The target is a cAMP-dependent protein kinase from Hyphomicrobiales, possibly a single domain of it. An antibody Fv is modelled against a site made of strands and charged loops.

Target sequence: MSIDSELTLLKRLGFFRCLPEEQLRLVVFGAERLTLREGRELFRENQPADSAFVLLGGQIDLYRQFGEEMRNVRALQTGEMIGELALVSKTKRPVSAVAVETSTVLRISRGVFRRILAEYPESARQIRHYLGKDLRALAQKLDAAIH

Starting Fv: VH: QVQLQQSGPGLVKPSGTLSLTCAVSGASLSKYLWYSWVRQSPGRGLEWIGGINVKGSAFYSPSLKSRVTMSVDQPKNQFSLHLTSVTAADTAVYYCARGNSYFDYWGQGTLVTVSS VL: DIQLTQSPSSLSVSVGDRVTITCRASQAIDGFLAWYQQKPGKAPKLLLYAVSTLQSGVPSRFSGSGSGTDFTLTISSLQPEDFATYYCQHDGDHWFFGGGTKVEIK

Predicted structure:
Amino acid sequence: MSIDSELTLLKRLGFFRCLPEEQLRLVVFGAERLTLREGRELFRENQPADSAFVLLGGQIDLYRQFGEEMRNVRALQTGEMIGELALVSKTKRPVSAVAVETSTVLRISRGVFRRILAEYPESARQIRHYLGKDLRALAQKLDAAIH
Amino acid sequence: QVQLQQSGPGLVKPSGTLSLTCAVSGASLSKYLWYSWVRQSPGRGLEWIGGINVKGSAFYSPSLKSRVTMSVDQPKNQFSLHLTSVTAADTAVYYCARGNSYFDYWGQGTLVTVSS
Amino acid sequence: DIQLTQSPSSLSVSVGDRVTITCRASQAIDGFLAWYQQKPGKAPKLLLYAVSTLQSGVPSRFSGSGSGTDFTLTISSLQPEDFATYYCQHDGDHWFFGGGTKVEIK
């Protein structure tokens, strides 16, 4: 997949929509492209997360433990990002992710992302604002689910 | 705590079949996705043999894939390794392990000697 | 094929020493690198995965770093139970293990 194709994907994803194209190019430049063989464990449930991943090609299935069984909960869609919050905070993986065929992903590390935000304070402010709105929306959904 | 307990013969004749079984205790085998076999010898070091998921799909090292099969027995909470047409080069300590990309729990190891 | 070369192959050290072990890949690899400890007659034990992430229950004196072709395992203050052989491992297109580094008492 070309750099321009990766930029097009990122422009549509989460808080990357807050970044000008020049800064998105820096994200793509600082990212790793990984080829995952069939069976490769990208990450395991409850492990510390330090990066986000964007599926570029192939298929990655997500699993979660329910009692004595690991269940497939869904497939990651091509162009979808997982682990976005790991870029801005210490989090744990809520699921296990496994390549079920040869797959390619873009790995964006928290370190690379934080360096970009440190250089561009206006973009950092916009992302903080975006996340504030998202967090309030999530909190309202959690309140409704709990009662 | 999850434990892996290995069993199987420690001596195999050349051209024979090496067969090992790994019993999982402390959790259902289905509680994790992947289980693997790894071997270790003085000349070759640590070498991954293959991995199997709990539904029975397996992937094998390219260098061994023509001679290796693996299986899962969910009712017995076990998984197994079969390596055919063995030679002296297959003499090693064989380990079962949990995982496919890296291995967080290991069996105790079984020395398998291929000798006349 | 990628080869992992560990150095040194062995070292003699004392309790309390800072120990650094290097794993070098024959070409640049991603951050899927793990470290294992193995004592004689025992199975390997996972210490670190993803270059620098400590496995649960592993003491904080163990740390990992590196990128590209050069990776290190560091023991900040060696303890008597740390005398062992250490292995690096990468899962890319194929599984690759380093040849090991033996850490022994001086």

The site includes the target's Arg37–Arg44 stretch, Leu34, and a patch around Tyr63, Glu68 and Met70. Antibody residues are marked HC (heavy chain) or LC (light chain) and numbered sequentially along each chain; unmarked residues are the target's. All structures and binding effects are computed, not measured experimentally.

## Variant 1: HC 101 and 102

HC p.Ser101Arg/p.Tyr102Ser is a poorer predicted binder than the starting Fv, which remains the parent sequence, or best design so far. In CDR-H3, HC Ser101 hydrogen-bonds to Glu41; arginine loses that bonding and brings a positive charge close to Arg40. HC Ser102 gives up the tyrosine's hydrogen bonds to Arg44 and Gln47, and the pose shifts. Repulsion and lost contacts may both contribute.

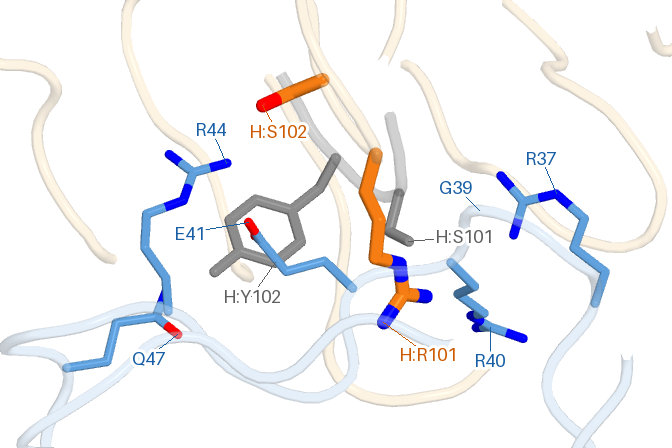
HC p.Ser101Arg/p.Tyr102Ser near Arg40, Glu41 and Arg44, with old side chains gray, new ones orange and target residues blue. Only one of the repeated predictions is pictured each time, with dashes for its possible hydrogen bonds; some don't hold up in repeat predictions, and the text doesn't count them.

## Variant 2: HC 100 and 101

With HC p.Asn100Gln/p.Ser101Tyr, computed binding goes down sharply. The original pair hydrogen-bonds to Arg37, Gly39 and Glu41. Larger side chains may not fit against this loop, but the variant cannot be placed reliably, so its contacts are unknown.

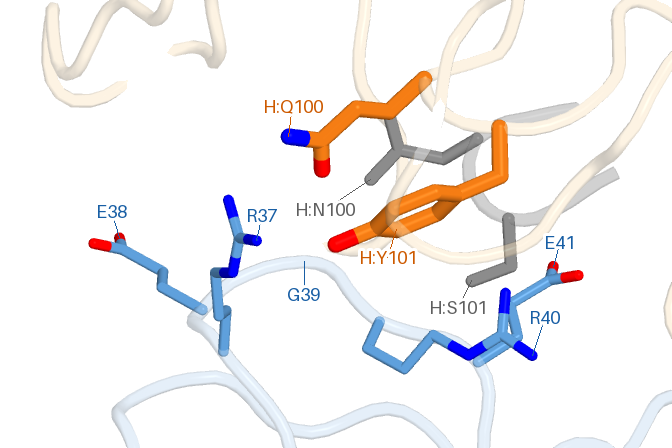
HC p.Asn100Gln/p.Ser101Tyr beside the target's Arg37–Glu41 stretch.

## Variant 3: LC 49 and 91

LC p.Tyr49Met/p.Asp91Ser leaves predicted binding about the same and is not kept. The pose shifts, and framework position LC 49 moves its packing from Gln47 to Arg44. In CDR-L3, serine loses the aspartate's salt bridges to Arg37 and Arg40, suggesting that they are dispensable or offset by new contacts elsewhere.

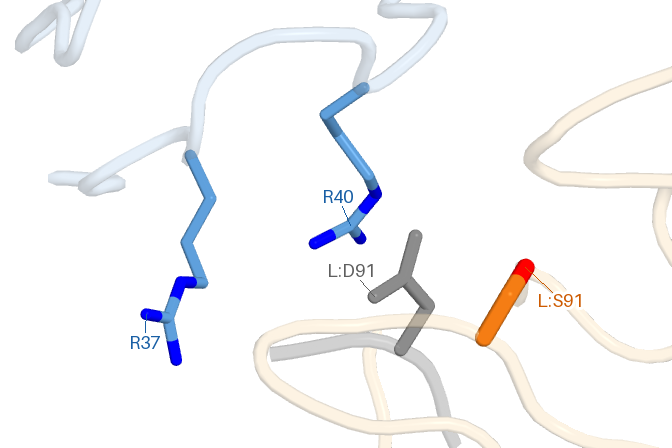
LC p.Asp91Ser with target Arg37 and Arg40.

## Variant 4: HC 32 and LC 92

Computed binding holds steady with HC p.Tyr32Phe/LC p.Gly92Ser, so the parent sequence stays. Removing the hydroxyl in CDR-H1 costs hydrogen bonds to Glu41 and Arg44, but the ring still rests against Arg44 and may be the more useful part. LC Ser92, like the glycine, only grazes Arg37 and Arg40.

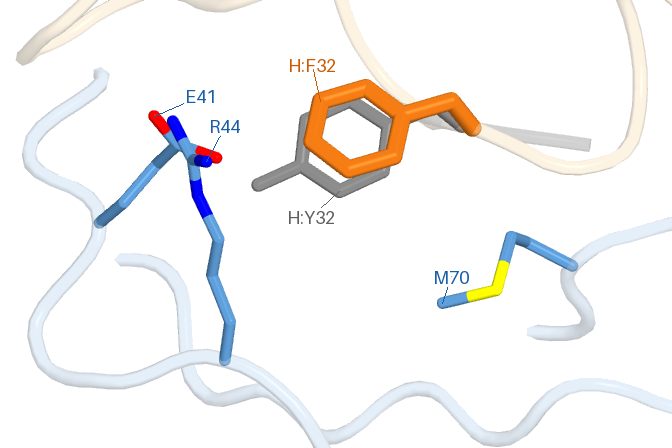
HC p.Tyr32Phe among target Glu41, Arg44 and Met70.

## Variant 5: HC 101 and LC 95

HC p.Ser101Thr/LC p.Trp95Ile is predicted to bind far better and becomes the parent sequence. Threonine adds a methyl group while preserving the hydrogen bond to the Glu41 backbone. Isoleucine largely gives up the tryptophan's packing against Arg37.

The pose shifts, bringing HC Tyr32 against Asp61 and Tyr63 while HC Ser28 leaves Glu68. Neither edited residue gains contacts, so the benefit may come from this repositioning, and neither edit can be credited alone.

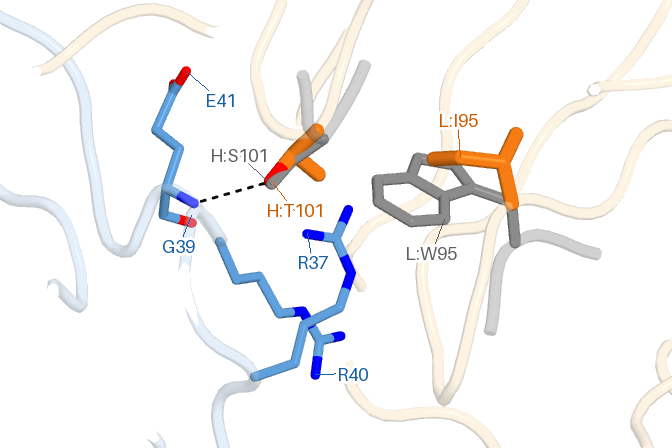
HC p.Ser101Thr/LC p.Trp95Ile near target Arg37, Arg40 and Glu41.

## Variant 6: HC 59 and 102

The modelled interface deteriorates badly with HC p.Phe59Glu/p.Tyr102Ser. In CDR-H2, glutamate adds a salt bridge to the existing packing against Arg37, while HC Ser102 trades packing against Glu41 for a hydrogen bond to Arg44. Elsewhere, HC Asn100 loses its backbone bond to Arg37 and LC Phe32 leaves Leu42. The new polar contacts apparently cannot repay these losses.

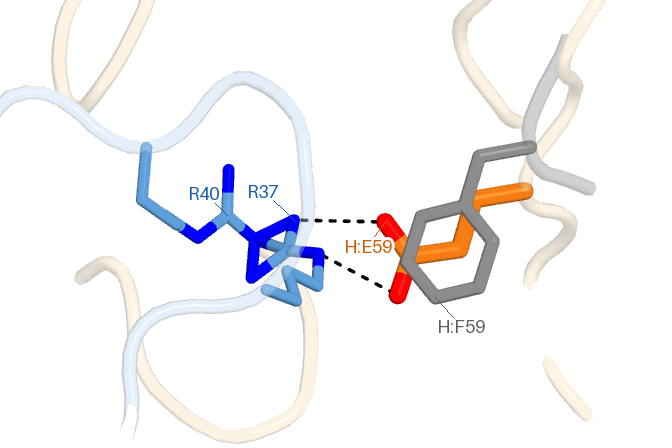
HC p.Phe59Glu with target Arg37 and Arg40.

## Variant 7: HC 33 and 102

HC p.Leu33Asn/p.Tyr102Arg is predicted to bind worse than the parent sequence. HC Asn33 still touches Met70, though a polar amide is probably a poorer partner for methionine than leucine is. HC Arg102 replaces ring packing with a salt bridge to Glu41, but nearby Arg44 may repel it.

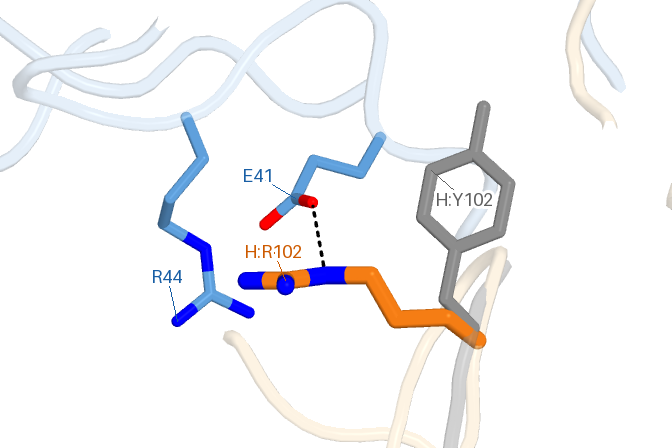
HC p.Tyr102Arg beside target Glu41 and Arg44.

## Variant 8: HC 59 and LC 55

Computed binding goes up with HC p.Phe59His/LC p.Gln55Pro, and both edits are carried forward. Where phenylalanine lies against Arg37, histidine packs against Glu38 and hydrogen-bonds to it, as a polar ring can. In CDR-L2, proline loses the glutamine's faint contact with Arg44. Histidine offers the more direct explanation, although proline could help by shaping its loop.

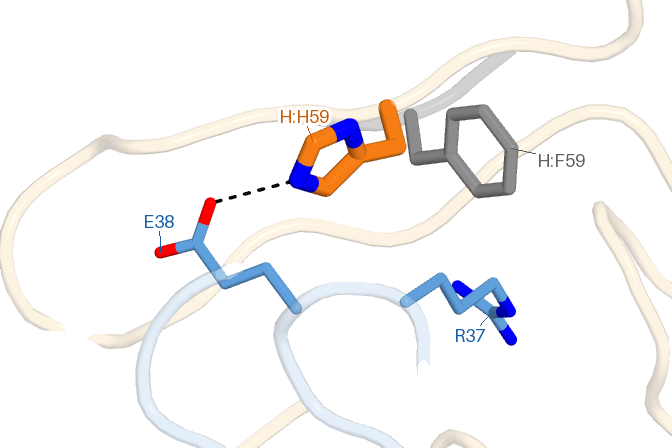
HC p.Phe59His with target Arg37 and Glu38.

## Variant 9: HC 100 and LC 92

HC p.Asn100Asp/LC p.Gly92Thr is a much poorer predicted binder. Aspartate forms a salt bridge with Arg37 but loses the asparagine's hydrogen bond to the Gly39 backbone, plausibly because its side chain has no donor. LC Thr92 gains a backbone bond to Arg37, while HC Ser57 and HC His59 lose their bonds to Glu38. The original hydrogen-bond network seems worth more than the added charge pairing.

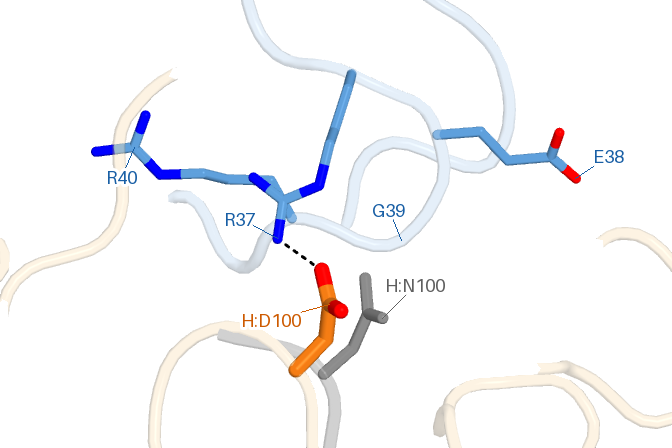
HC p.Asn100Asp against target Arg37, Glu38 and Gly39.

## Variant 10: HC 32 and LC 32

With HC p.Tyr32Phe/LC p.Phe32Tyr, predicted binding is essentially unchanged, and the parent sequence stands. HC Phe32 extends its packing from Met70 to Tyr63 and Asn72. In CDR-L1, LC Tyr32 keeps Arg40 and Leu42, gains a hydrogen bond to the Leu42 backbone and loses Leu34. Both positions appear to tolerate either ring, though opposing effects could cancel.

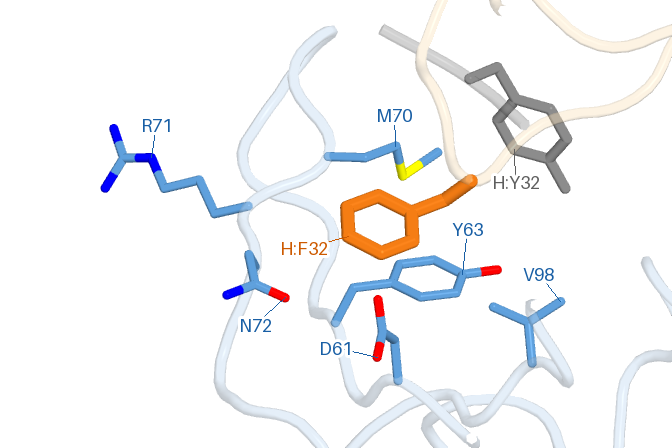
HC p.Tyr32Phe near target Tyr63, Met70 and Asn72, with the old binder overlaid on the new pose.

## Variant 11: HC 31 and LC 32

HC p.Lys31Ser/LC p.Phe32His sends computed binding steeply down. HC Ser31 preserves the lysine's contacts with Glu69 and Met70. LC His32 hydrogen-bonds to Arg40 and the Glu41 backbone but abandons Leu34 and Leu42. Losing this hydrophobic packing is the likelier cause, along with lost contacts in CDR-H3 and at Arg107.

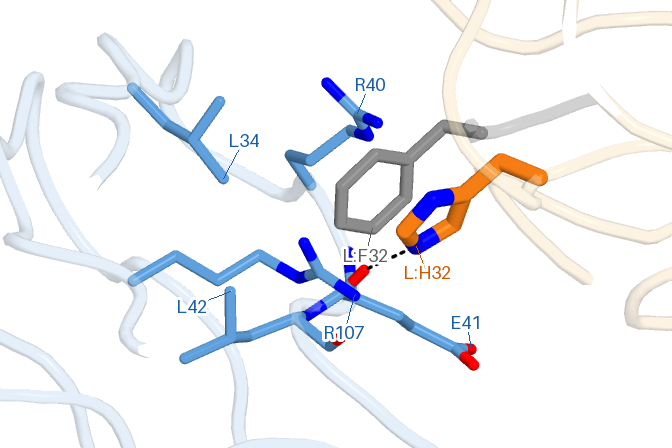
LC p.Phe32His among target Leu34, Arg40, Glu41 and Leu42.

## Variant 12: LC 53 and 93

LC p.Thr53Arg/p.Asp93Tyr is predicted to bind far worse. Both original residues hardly reach the target, whereas arginine now meets Pro48 and tyrosine lies along Thr35, Leu36 and Arg37. These local gains do not explain the result. The cost may lie elsewhere, as HC His59 loses its bond to Glu38, HC Tyr102 leaves Glu41 and LC Asp30 loses its bond to Arg107.

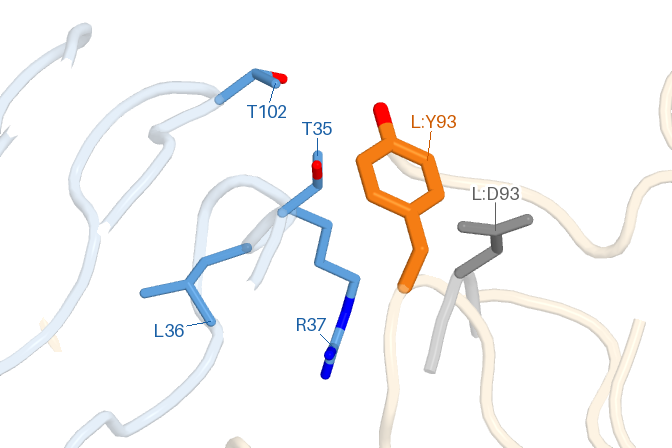
LC p.Asp93Tyr beside target Thr35, Leu36 and Arg37.

## Variant 13: HC 31 and LC 30

The modelled interface improves with HC p.Lys31Gly/LC p.Asp30Ala, which becomes the parent sequence. Glycine drops the packing against Glu69 but keeps the backbone-to-backbone bond with Met70. Alanine gives up a salt bridge to Arg40 while retaining Leu34 packing and a backbone bond to Arg107. Both charged side chains seem dispensable, but the contacts do not explain the gain.

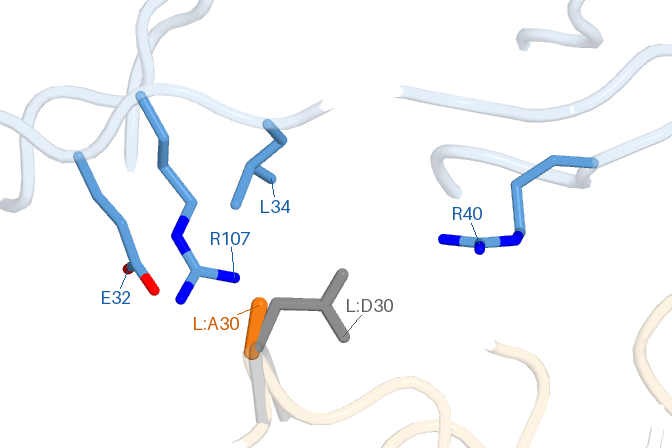
LC p.Asp30Ala with target Leu34, Arg40 and Arg107.

## Variant 14: HC 27 and 32

HC p.Ala27Glu/p.Tyr32Lys is a far poorer predicted binder. HC Ala27 brushes Glu68, while glutamate finds no stable partner and may be repelled. HC Lys32 touches Tyr63 in place of Met70. HC Gly31 also loses its Met70 bond, and HC Leu33 leaves Tyr63 and Val98, suggesting that CDR-H1 is dislodged.

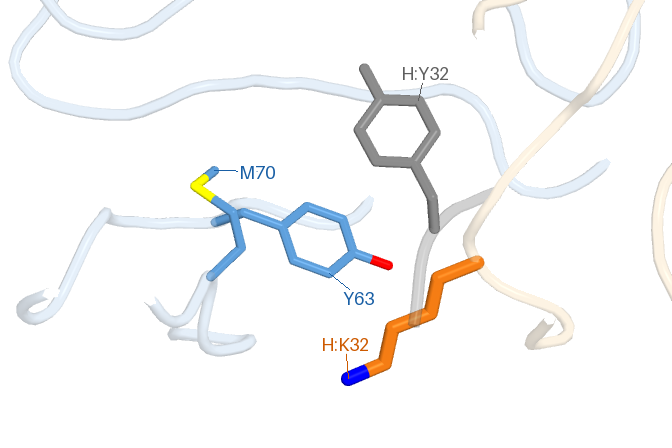
HC p.Tyr32Lys near target Tyr63 and Met70, with the old binder overlaid on the new pose.

## The resulting design

Variant 13 is the best overall, with a confidently modelled interface and far better predicted binding than the start. It carries HC p.Lys31Gly/p.Phe59His/p.Ser101Thr and LC p.Asp30Ala/p.Gln55Pro/p.Trp95Ile.

Final Fv: VH: QVQLQQSGPGLVKPSGTLSLTCAVSGASLSGYLWYSWVRQSPGRGLEWIGGINVKGSAHYSPSLKSRVTMSVDQPKNQFSLHLTSVTAADTAVYYCARGNTYFDYWGQGTLVTVSS VL: DIQLTQSPSSLSVSVGDRVTITCRASQAIAGFLAWYQQKPGKAPKLLLYAVSTLPSGVPSRFSGSGSGTDFTLTISSLQPEDFATYYCQHDGDHIFFGGGTKVEIK

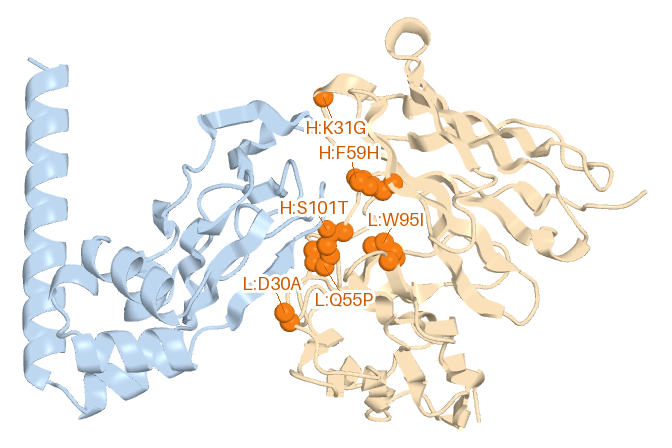
The final complex, with the target pale blue, the binder pale orange and side chains that differ from the start as orange spheres.

## What this target wants

Because all edits are paired, preferences at single positions are inferences. Along the Arg37–Glu41 loop, the predictions favor neutral hydrogen-bonding side chains: asparagine at HC 100 for Gly39, a compact threonine at HC 101 for Glu41, and histidine at HC 59 for Glu38. Every variant replacing HC Tyr102 fares worse.

On the flanks, they favor phenylalanine or tyrosine at LC 32 against Arg40 and Leu42, either ring at HC 32 against Met70, and leucine at HC 33 against Tyr63 and Val98. Small residues suffice at HC 31 and LC 30, which hydrogen-bond through their backbones. HC Arg98, HC Asp104 and LC Asp91 supply salt bridges, though the first two are untested and the last may be replaceable.

The predictions disfavor bulk at HC 101, histidine at LC 32 and new charges around this site, where acidic and basic residues sit side by side. Every variant introducing Arg, Lys, Asp or Glu is a poorer predicted binder, even when a new salt bridge forms.